# Antibody Fv mutations against a putative iron-only hydrogenase system regulator

Target, a putative iron-only hydrogenase system regulator from Bacillota: MLFCKGLSAQARRKHIVIILRFCAFTQNLFLLLRRRDLMETRVALIGIIVGNRNESTKLNEILHEYGQYVVGRMGVPYKDKDINVISIIVDAPQDVISALSGKIGMIPEISTKTIYPPMPQ

Starting Fv: VH: QVQLVQSGAEVKKPGSSVKVSCKASGYTFTDYLMHWVRQAPGQGLEWIGYINPEDGDTEYNQNFKDKATITADESTNTAYMELSSLRSEDTAFYFCARIAPGDTYWGQGTTVTVSS VL: DIQLTQSPSSLSASVGDRVTMSCKSSQSLYDSRFKTNYLAWYQQKPGKAPKLLIYWASKLASGVPSRFSGSGSGTDFTLTISSLQPEDIATYYCHQSLSGYTFGGGTKLEIK

Backbone model:
Amino acid sequence: MLFCKGLSAQARRKHIVIILRFCAFTQNLFLLLRRRDLMETRVALIGIIVGNRNESTKLNEILHEYGQYVVGRMGVPYKDKDINVISIIVDAPQDVISALSGKIGMIPEISTKTIYPPMPQ
Amino acid sequence: QVQLVQSGAEVKKPGSSVKVSCKASGYTFTDYLMHWVRQAPGQGLEWIGYINPEDGDTEYNQNFKDKATITADESTNTAYMELSSLRSEDTAFYFCARIAPGDTYWGQGTTVTVSS
Amino acid sequence: DIQLTQSPSSLSASVGDRVTMSCKSSQSLYDSRFKTNYLAWYQQKPGKAPKLLIYWASKLASGVPSRFSGSGSGTDFTLTISSLQPEDIATYYCHQSLSGYTFGGGTKLEIK
């Protein structure tokens, strides 16, 4: 940016580099590239019902693996039905949410459902 | 068990189009992005684009924006990729893939051959 | 789009050797919001679909032998095989998922 100043009317040639216009162009391109460097994220609620407490170790390993994306977690043991009910709130890129829910869904004797906000239009 | 089963091989003439299908099973189709990847003979992997079957959102590799159209049908759990204005350079092996960090599955691939 | 450059394009090694290969990105793959590098490594054997080895630069995918490891951050990444096995003959691709989804050109690994 330090070399960008003056008037674009100074010189205009088809085969001559116009420094002021190059500087303005490079600055605008640099600012545009900076604005697009972050991928979009979504909030999701992942509901989990798992039987038998023996499966909680695998679930906790998966949640730790993706822990940077977890916003909140709540779990309730439900002894009458021999299940655990767990809710997880995540904020992450779509493919991360998909990977997390997919790994959880592969746990034996588990039921899971991922809920998203209404689609933005 | 996650399965991605693609349609069979295609032989096409230059200037025509082709539509490759990818039928998903063993998971909730709308929960995952579906990607398409090309591999020309003896060459590397080239990402084409994805669709989010939940809302129809797509993103394309810049090199394929005017070549490929990716769609999905939730009622059949099937993603599609259509290639238009085929040229000999489009001869390749085409994969669908469910690409995610630590959770990736690939279809078996579909050969598309473009020849006169 | 982000460009990934792999080197070398091919290499030969003996069973038991320590093998390394490089992937360089035209832009940083580090997302500071999540302290995560969006770089993965895939193995592809002839006639087969690719197989995920490493994600987030250094995390070993499920079922992948521990002789595989990934390292690096930002723009420079390395895949290492600590003791080469005959079944490791393949082409190895790096892949980024920070902005778009692009693959490197590949490193073909052969056994002497």

The site is largely helical. VH meets the target helix spanning Q94 to K103, while VL covers the helical residues E65, Y66, Q68 and Y69 and a loop containing L38, M39 and T41.

Numbering is sequential along each chain. Antibody residues carry VH or VL, and unprefixed residues belong to the target. Each variant is built on and compared with the best design so far, called the template. All structures and outcomes are computational predictions of the interface, not measurements.

## 1. VH A100R and VL F34I

With VH A100R and VL F34I, predicted binding is far weaker. In the template, VH A100 sits against D95, and the VL F34 ring rests on T41, Q68 and Y69. The variant has no reliable pose. Arginine may be too bulky, or isoleucine a poor substitute for a flat ring, but the two effects cannot be separated.

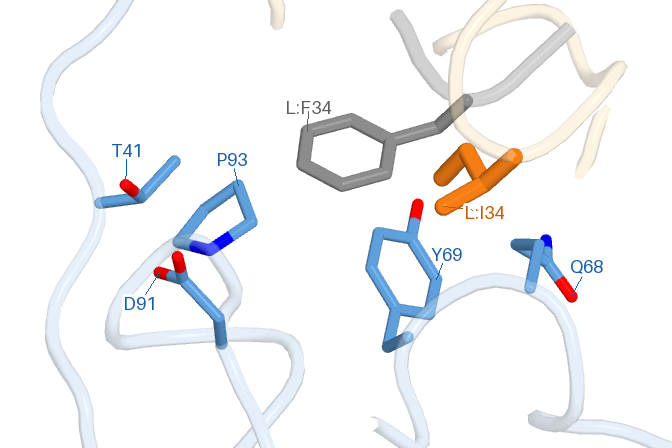
VL F34I laid onto the template's pose, with the old side chain gray, the new one orange, and target T41, Q68, Y69, D91 and P93 blue. In every panel, a dashed line is a polar contact in that particular model; the discussion ignores those that don't recur across predictions.

## 2. VH D103S

VH D103S leaves predicted binding essentially unchanged. Aspartate and serine both pack against A99, suggesting that this CDR-H3 contact does not need a negative charge. The template stays.

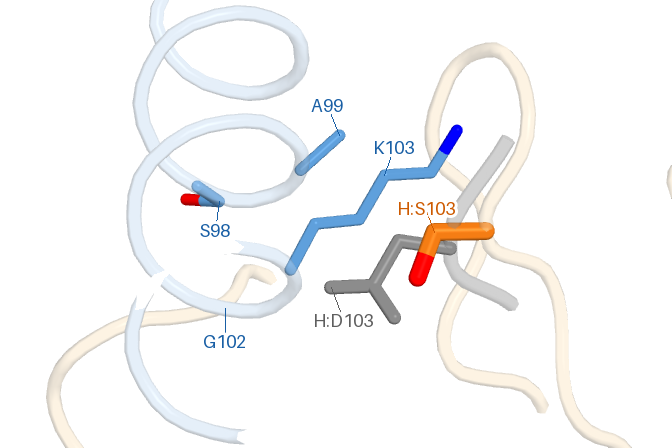
VH D103S beside target S98, A99, G102 and K103.

## 3. VL Y38F and VL S99N

Combining VL Y38F with VL S99N makes predicted binding much weaker. VL Y38 lies against M39 and hydrogen-bonds to Y69, whereas VL S99 has no stable target contact. Phenylalanine lacks the hydroxyl for that bond, but the variant cannot be placed confidently, and either mutation could be responsible.

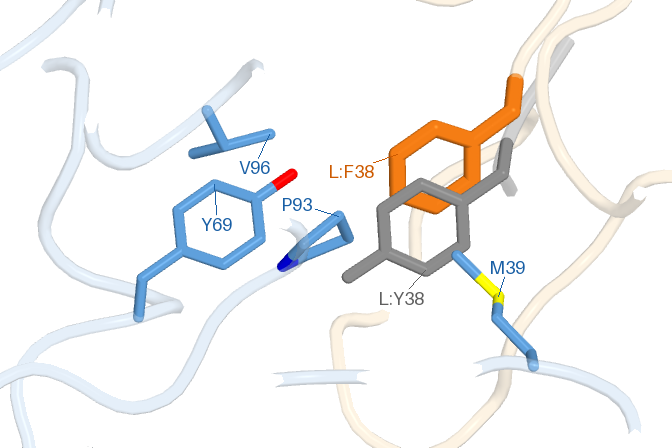
VL Y38F with target M39, Y69, P93 and V96.

## 4. VL F34Y and VL L98F

VL F34Y and VL L98F together give stronger predicted binding. VL Y34 keeps the ring's contacts with T41, Q68 and Y69 and adds a hydrogen bond to the D91 backbone. In CDR-L3, the larger VL F98 reaches D37 as well as M39. Elsewhere, VL D31 gains a hydrogen bond to the M39 backbone, and VL Y101 packs against D95.

Both mutations extend existing contacts, which plausibly explains the gain, although their shares are unknown. This variant becomes the template.

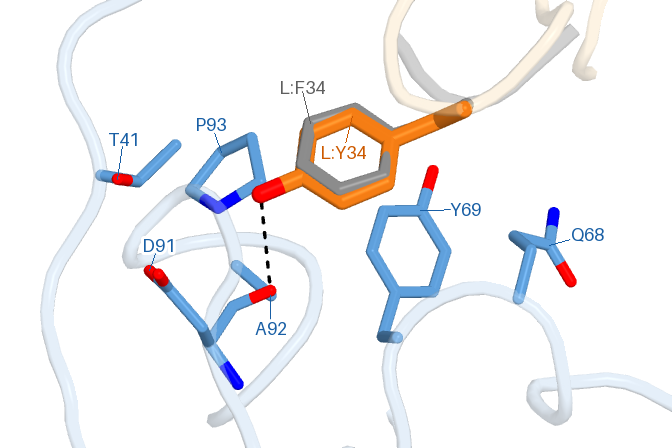
VL F34Y with target T41, Q68, Y69 and D91 to P93.

## 5. VL Y34F and VL T36F

Predicted binding is far weaker when VL Y34F accompanies VL T36F. The pair removes the hydroxyls that bond to the D91 backbone and to Q68, and no dependable pose emerges. Since the starting design accommodates VL F34, suspicion falls on the bulky ring at VL 36 or on the combination.

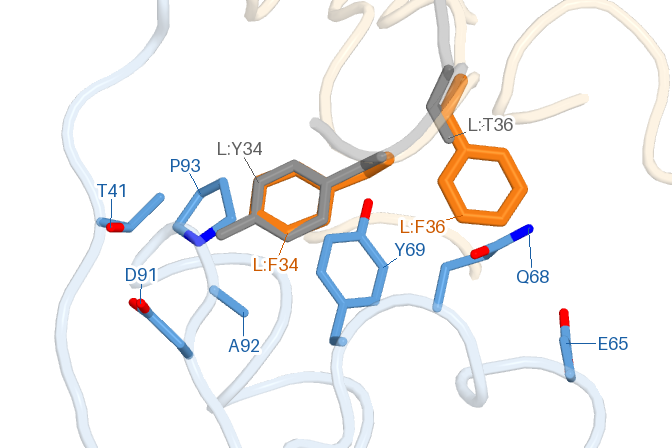
VL Y34F and VL T36F near target T41, E65, Q68, Y69 and D91.

## 6. VL Y34K and VL S97K

The two lysines of VL Y34K and VL S97K leave predicted binding much weaker. One replaces the ring lying on T41, Q68 and Y69, and the other a serine that only grazes M39. The pose is unresolved. A flexible, charged chain probably replaces the ring poorly, though VL K97 may also contribute.

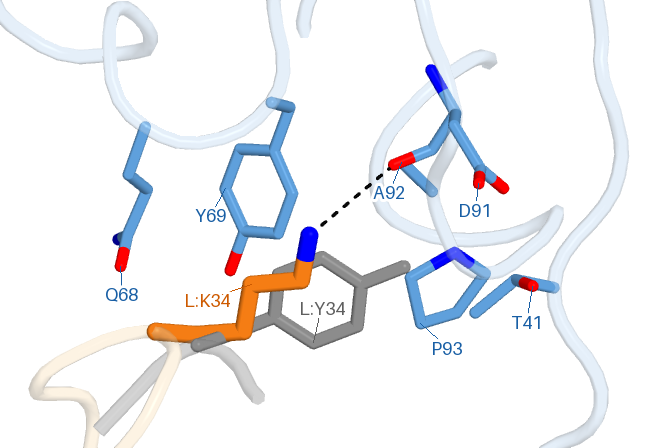
VL Y34K with target T41, Q68, Y69 and D91 to P93.

## 7. VH D55N

For VH D55N, predicted binding is about the same. The neutral asparagine settles against M119, which the aspartate only brushes, while the VL T36 hydrogen bond to Q68 disappears. These changes either cancel or matter little, and the mutation is not kept.

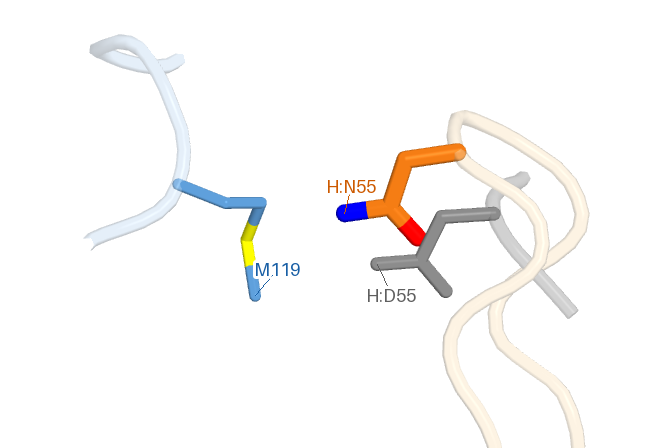
VH D55N beside target M119.

## 8. VL Y34F and VL T36K

Pairing VL Y34F with VL T36K results in weaker predicted binding. VL F34 still touches T41 and Y69 but loses the Q68 contact and the D91 backbone bond. VL K36 preserves a hydrogen bond to Q68 and adds packing on Y69, and VH D55 rests against M119. These additions apparently fail to offset the losses at VL 34, though the lysine may carry its own cost.

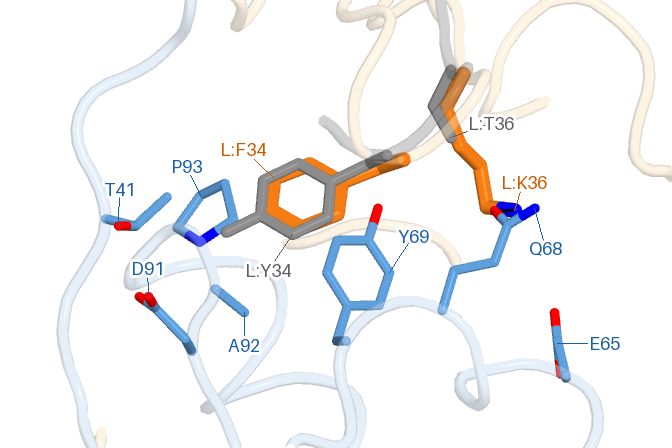
VL Y34F and VL T36K near target T41, E65, Q68, Y69 and D91.

## 9. VL Y34L

VL Y34L alone makes predicted binding far weaker. Leucine is hydrophobic but has neither the flat face that covers T41, Q68 and Y69 nor a hydroxyl for D91, and the variant finds no convincing pose. This isolates the position and, alongside the isoleucine and lysine variants, suggests that it needs an aromatic ring.

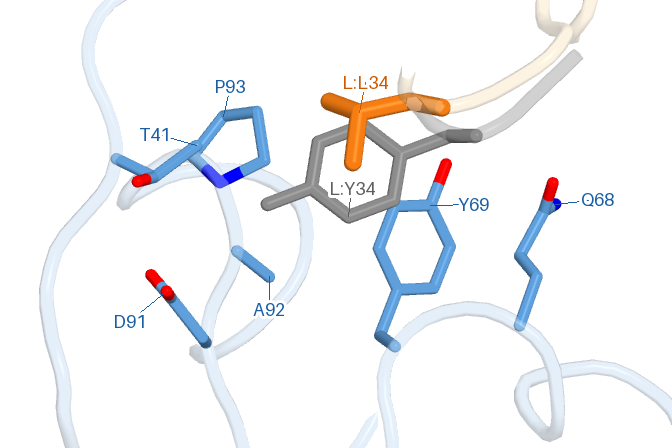
VL Y34L with target T41, Q68, Y69 and D91 to P93.

## 10. VH Y32H and VL W56H

With VH Y32H and VL W56H, predicted binding becomes weaker. VH H32 keeps the S98 contacts and reaches S101, but gives up the tyrosine's packing and backbone bond at G102. VL W56 spans E65, Y66 and Y69, whereas the smaller histidine merely skims V96.

Hydrogen bonds from VH P101 to Y66, VL T36 to Q68 and VL Y38 to Y69 also vanish, while VH T30 and VH D31 pick up bonds to K113 and the T114 backbone. Losing the broad indole may let the Fv shift, but neither mutation is tested alone.

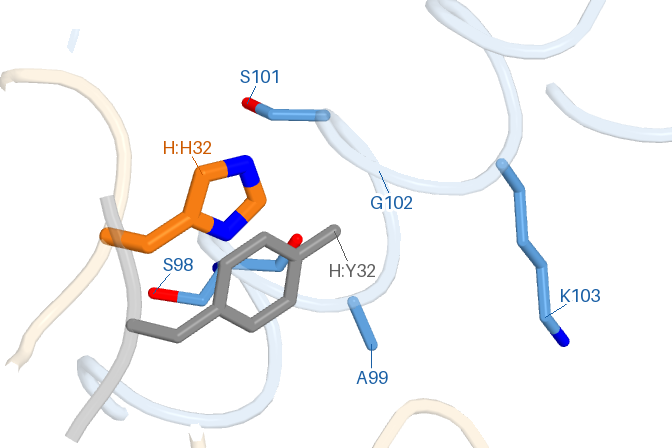
VH Y32H with target S98, A99 and S101 to K103.

## 11. VH L33H

VH L33H makes no appreciable difference to predicted binding. Histidine packs against Q94, where leucine has only a glancing contact with D95. Meanwhile, VL D31 loses its M39 backbone bond, VL F98 its contact with D37, and VL Y101 its packing on D95. The trade appears even, and the template stands.

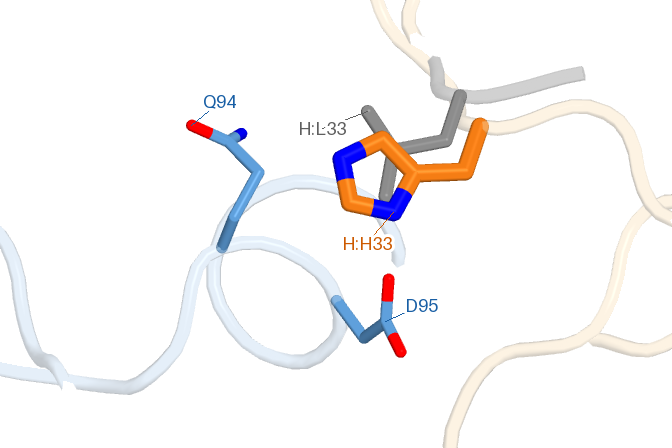
VH L33H beside target Q94 and D95.

## 12. VL Y38P

After VL Y38P, predicted binding is weaker. Proline still touches M39, now joined by VL D31, but cannot hydrogen-bond to Y69, and the VL T36 bond to Q68 also goes. Both substitutions tried at VL 38 remove the hydroxyl, consistent with a useful bond to Y69. Since this variant retains a pose, that loss alone probably does not explain variant 3.

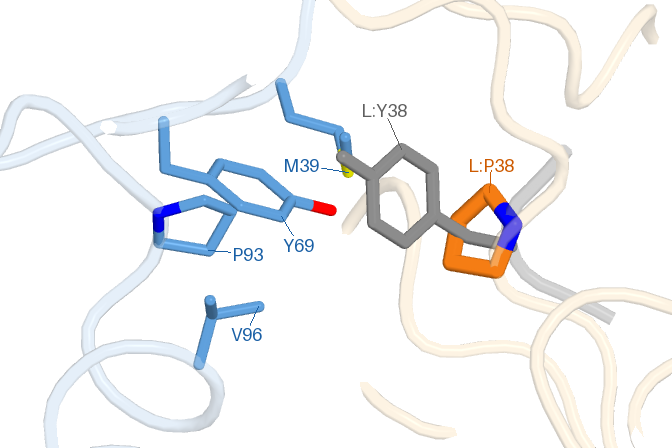
VL Y38P with target M39, Y69, P93 and V96.

## 13. VH D31T

The single mutation VH D31T yields much stronger predicted binding. The backbone hydrogen bond to S98 persists, and threonine adds packing against S98 and S101. A compact, uncharged side chain probably suits these serines better than a carboxylate, which is costly to shield from water.

Neighbouring VH Y32 gains contact with A99 but loses its bonds to the S98 and G102 backbones, and VH D103 leaves A99. The gain despite these losses suggests that close fit matters more here than those hydrogen bonds. This variant is the new template.

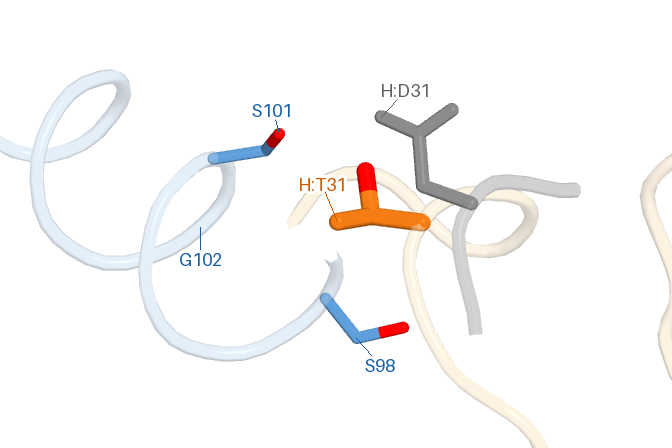
VH D31T with target S98, S101 and G102.

## 14. VL A61Q and VL G100L

Adding VL A61Q and VL G100L makes predicted binding stronger. Neither position, in CDR-L2 and CDR-L3 respectively, holds a steady target contact before or after, so the contacts do not explain the gain. An indirect effect on loop shape is possible. Both mutations enter the template.

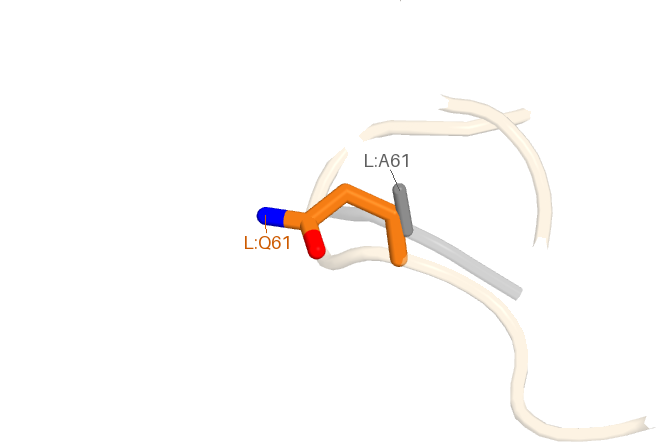
VL A61Q, with no target residue close enough to be drawn.

## 15. VH T31D and VH Y32F

VH T31D with VH Y32F gives far weaker predicted binding. VH D31 keeps the backbone bond to S98 but lacks threonine's packing on S98 and S101. VH F32 stays against S98 and G102 but leaves A99. VH L33 also loses Q94 and VL F98 loses L38, although VL T36 bonds to Q68 again. Given variant 13, the reversion probably accounts for much of the decline, and the effect of VH F32 alone is unknown.

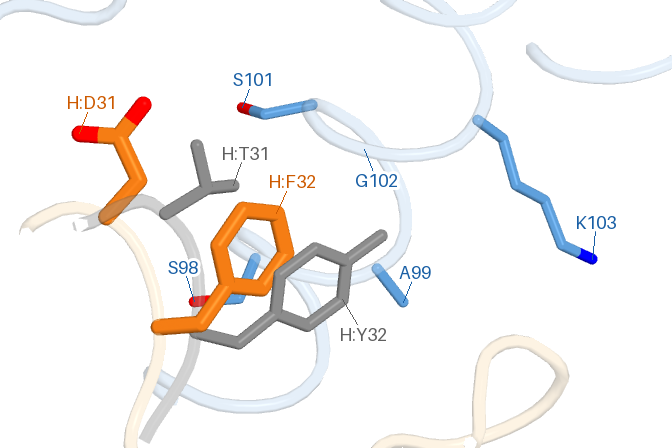
VH T31D and VH Y32F with target S98, A99 and S101 to K103.

## Final design

Variant 14 is the best overall, with a confidently modelled interface and far stronger predicted binding than the starting Fv. It carries VH D31T and VL F34Y, A61Q, L98F and G100L.

Final Fv: VH: QVQLVQSGAEVKKPGSSVKVSCKASGYTFTTYLMHWVRQAPGQGLEWIGYINPEDGDTEYNQNFKDKATITADESTNTAYMELSSLRSEDTAFYFCARIAPGDTYWGQGTTVTVSS VL: DIQLTQSPSSLSASVGDRVTMSCKSSQSLYDSRYKTNYLAWYQQKPGKAPKLLIYWASKLQSGVPSRFSGSGSGTDFTLTISSLQPEDIATYYCHQSFSLYTFGGGTKLEIK

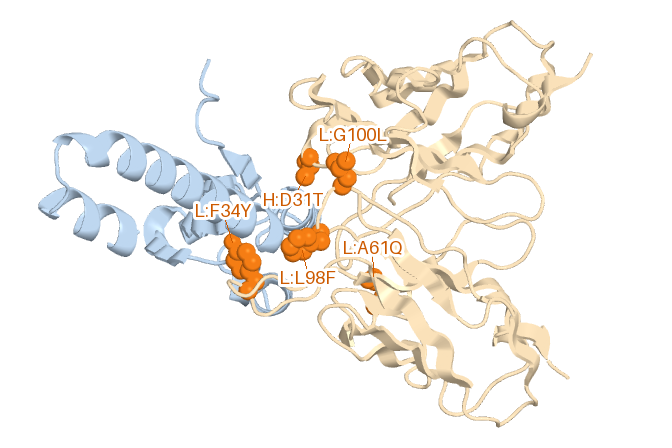
The final complex, with the target pale blue, the Fv pale orange, and side chains that differ from the start as orange spheres.

## What the predictions favor

On the VL side, the predictions favor aromatic coverage. The clearest case is VL 34, where tyrosine lies across T41, Q68 and Y69 and bonds to the D91 backbone. VL 38 suits a tyrosine that bonds to Y69. Tryptophan at VL 56 covers E65, Y66 and Y69, and phenylalanine at VL 98 covers D37 to M39, though evidence for these two comes only from paired mutations.

On the VH side, they favor a compact, neutral threonine at VH 31 against S98 and S101, with VH Y32 alongside and CDR-H3 close to D95, V96 and K103. VH 33, 55 and 103 tolerate the replacements tried.

The changes most clearly to avoid are a non-aromatic residue at VL 34, proline at VL 38 and aspartate at VH 31. Bulky residues at VL 36 and VH 100 are also suspect, but appear only alongside other mutations.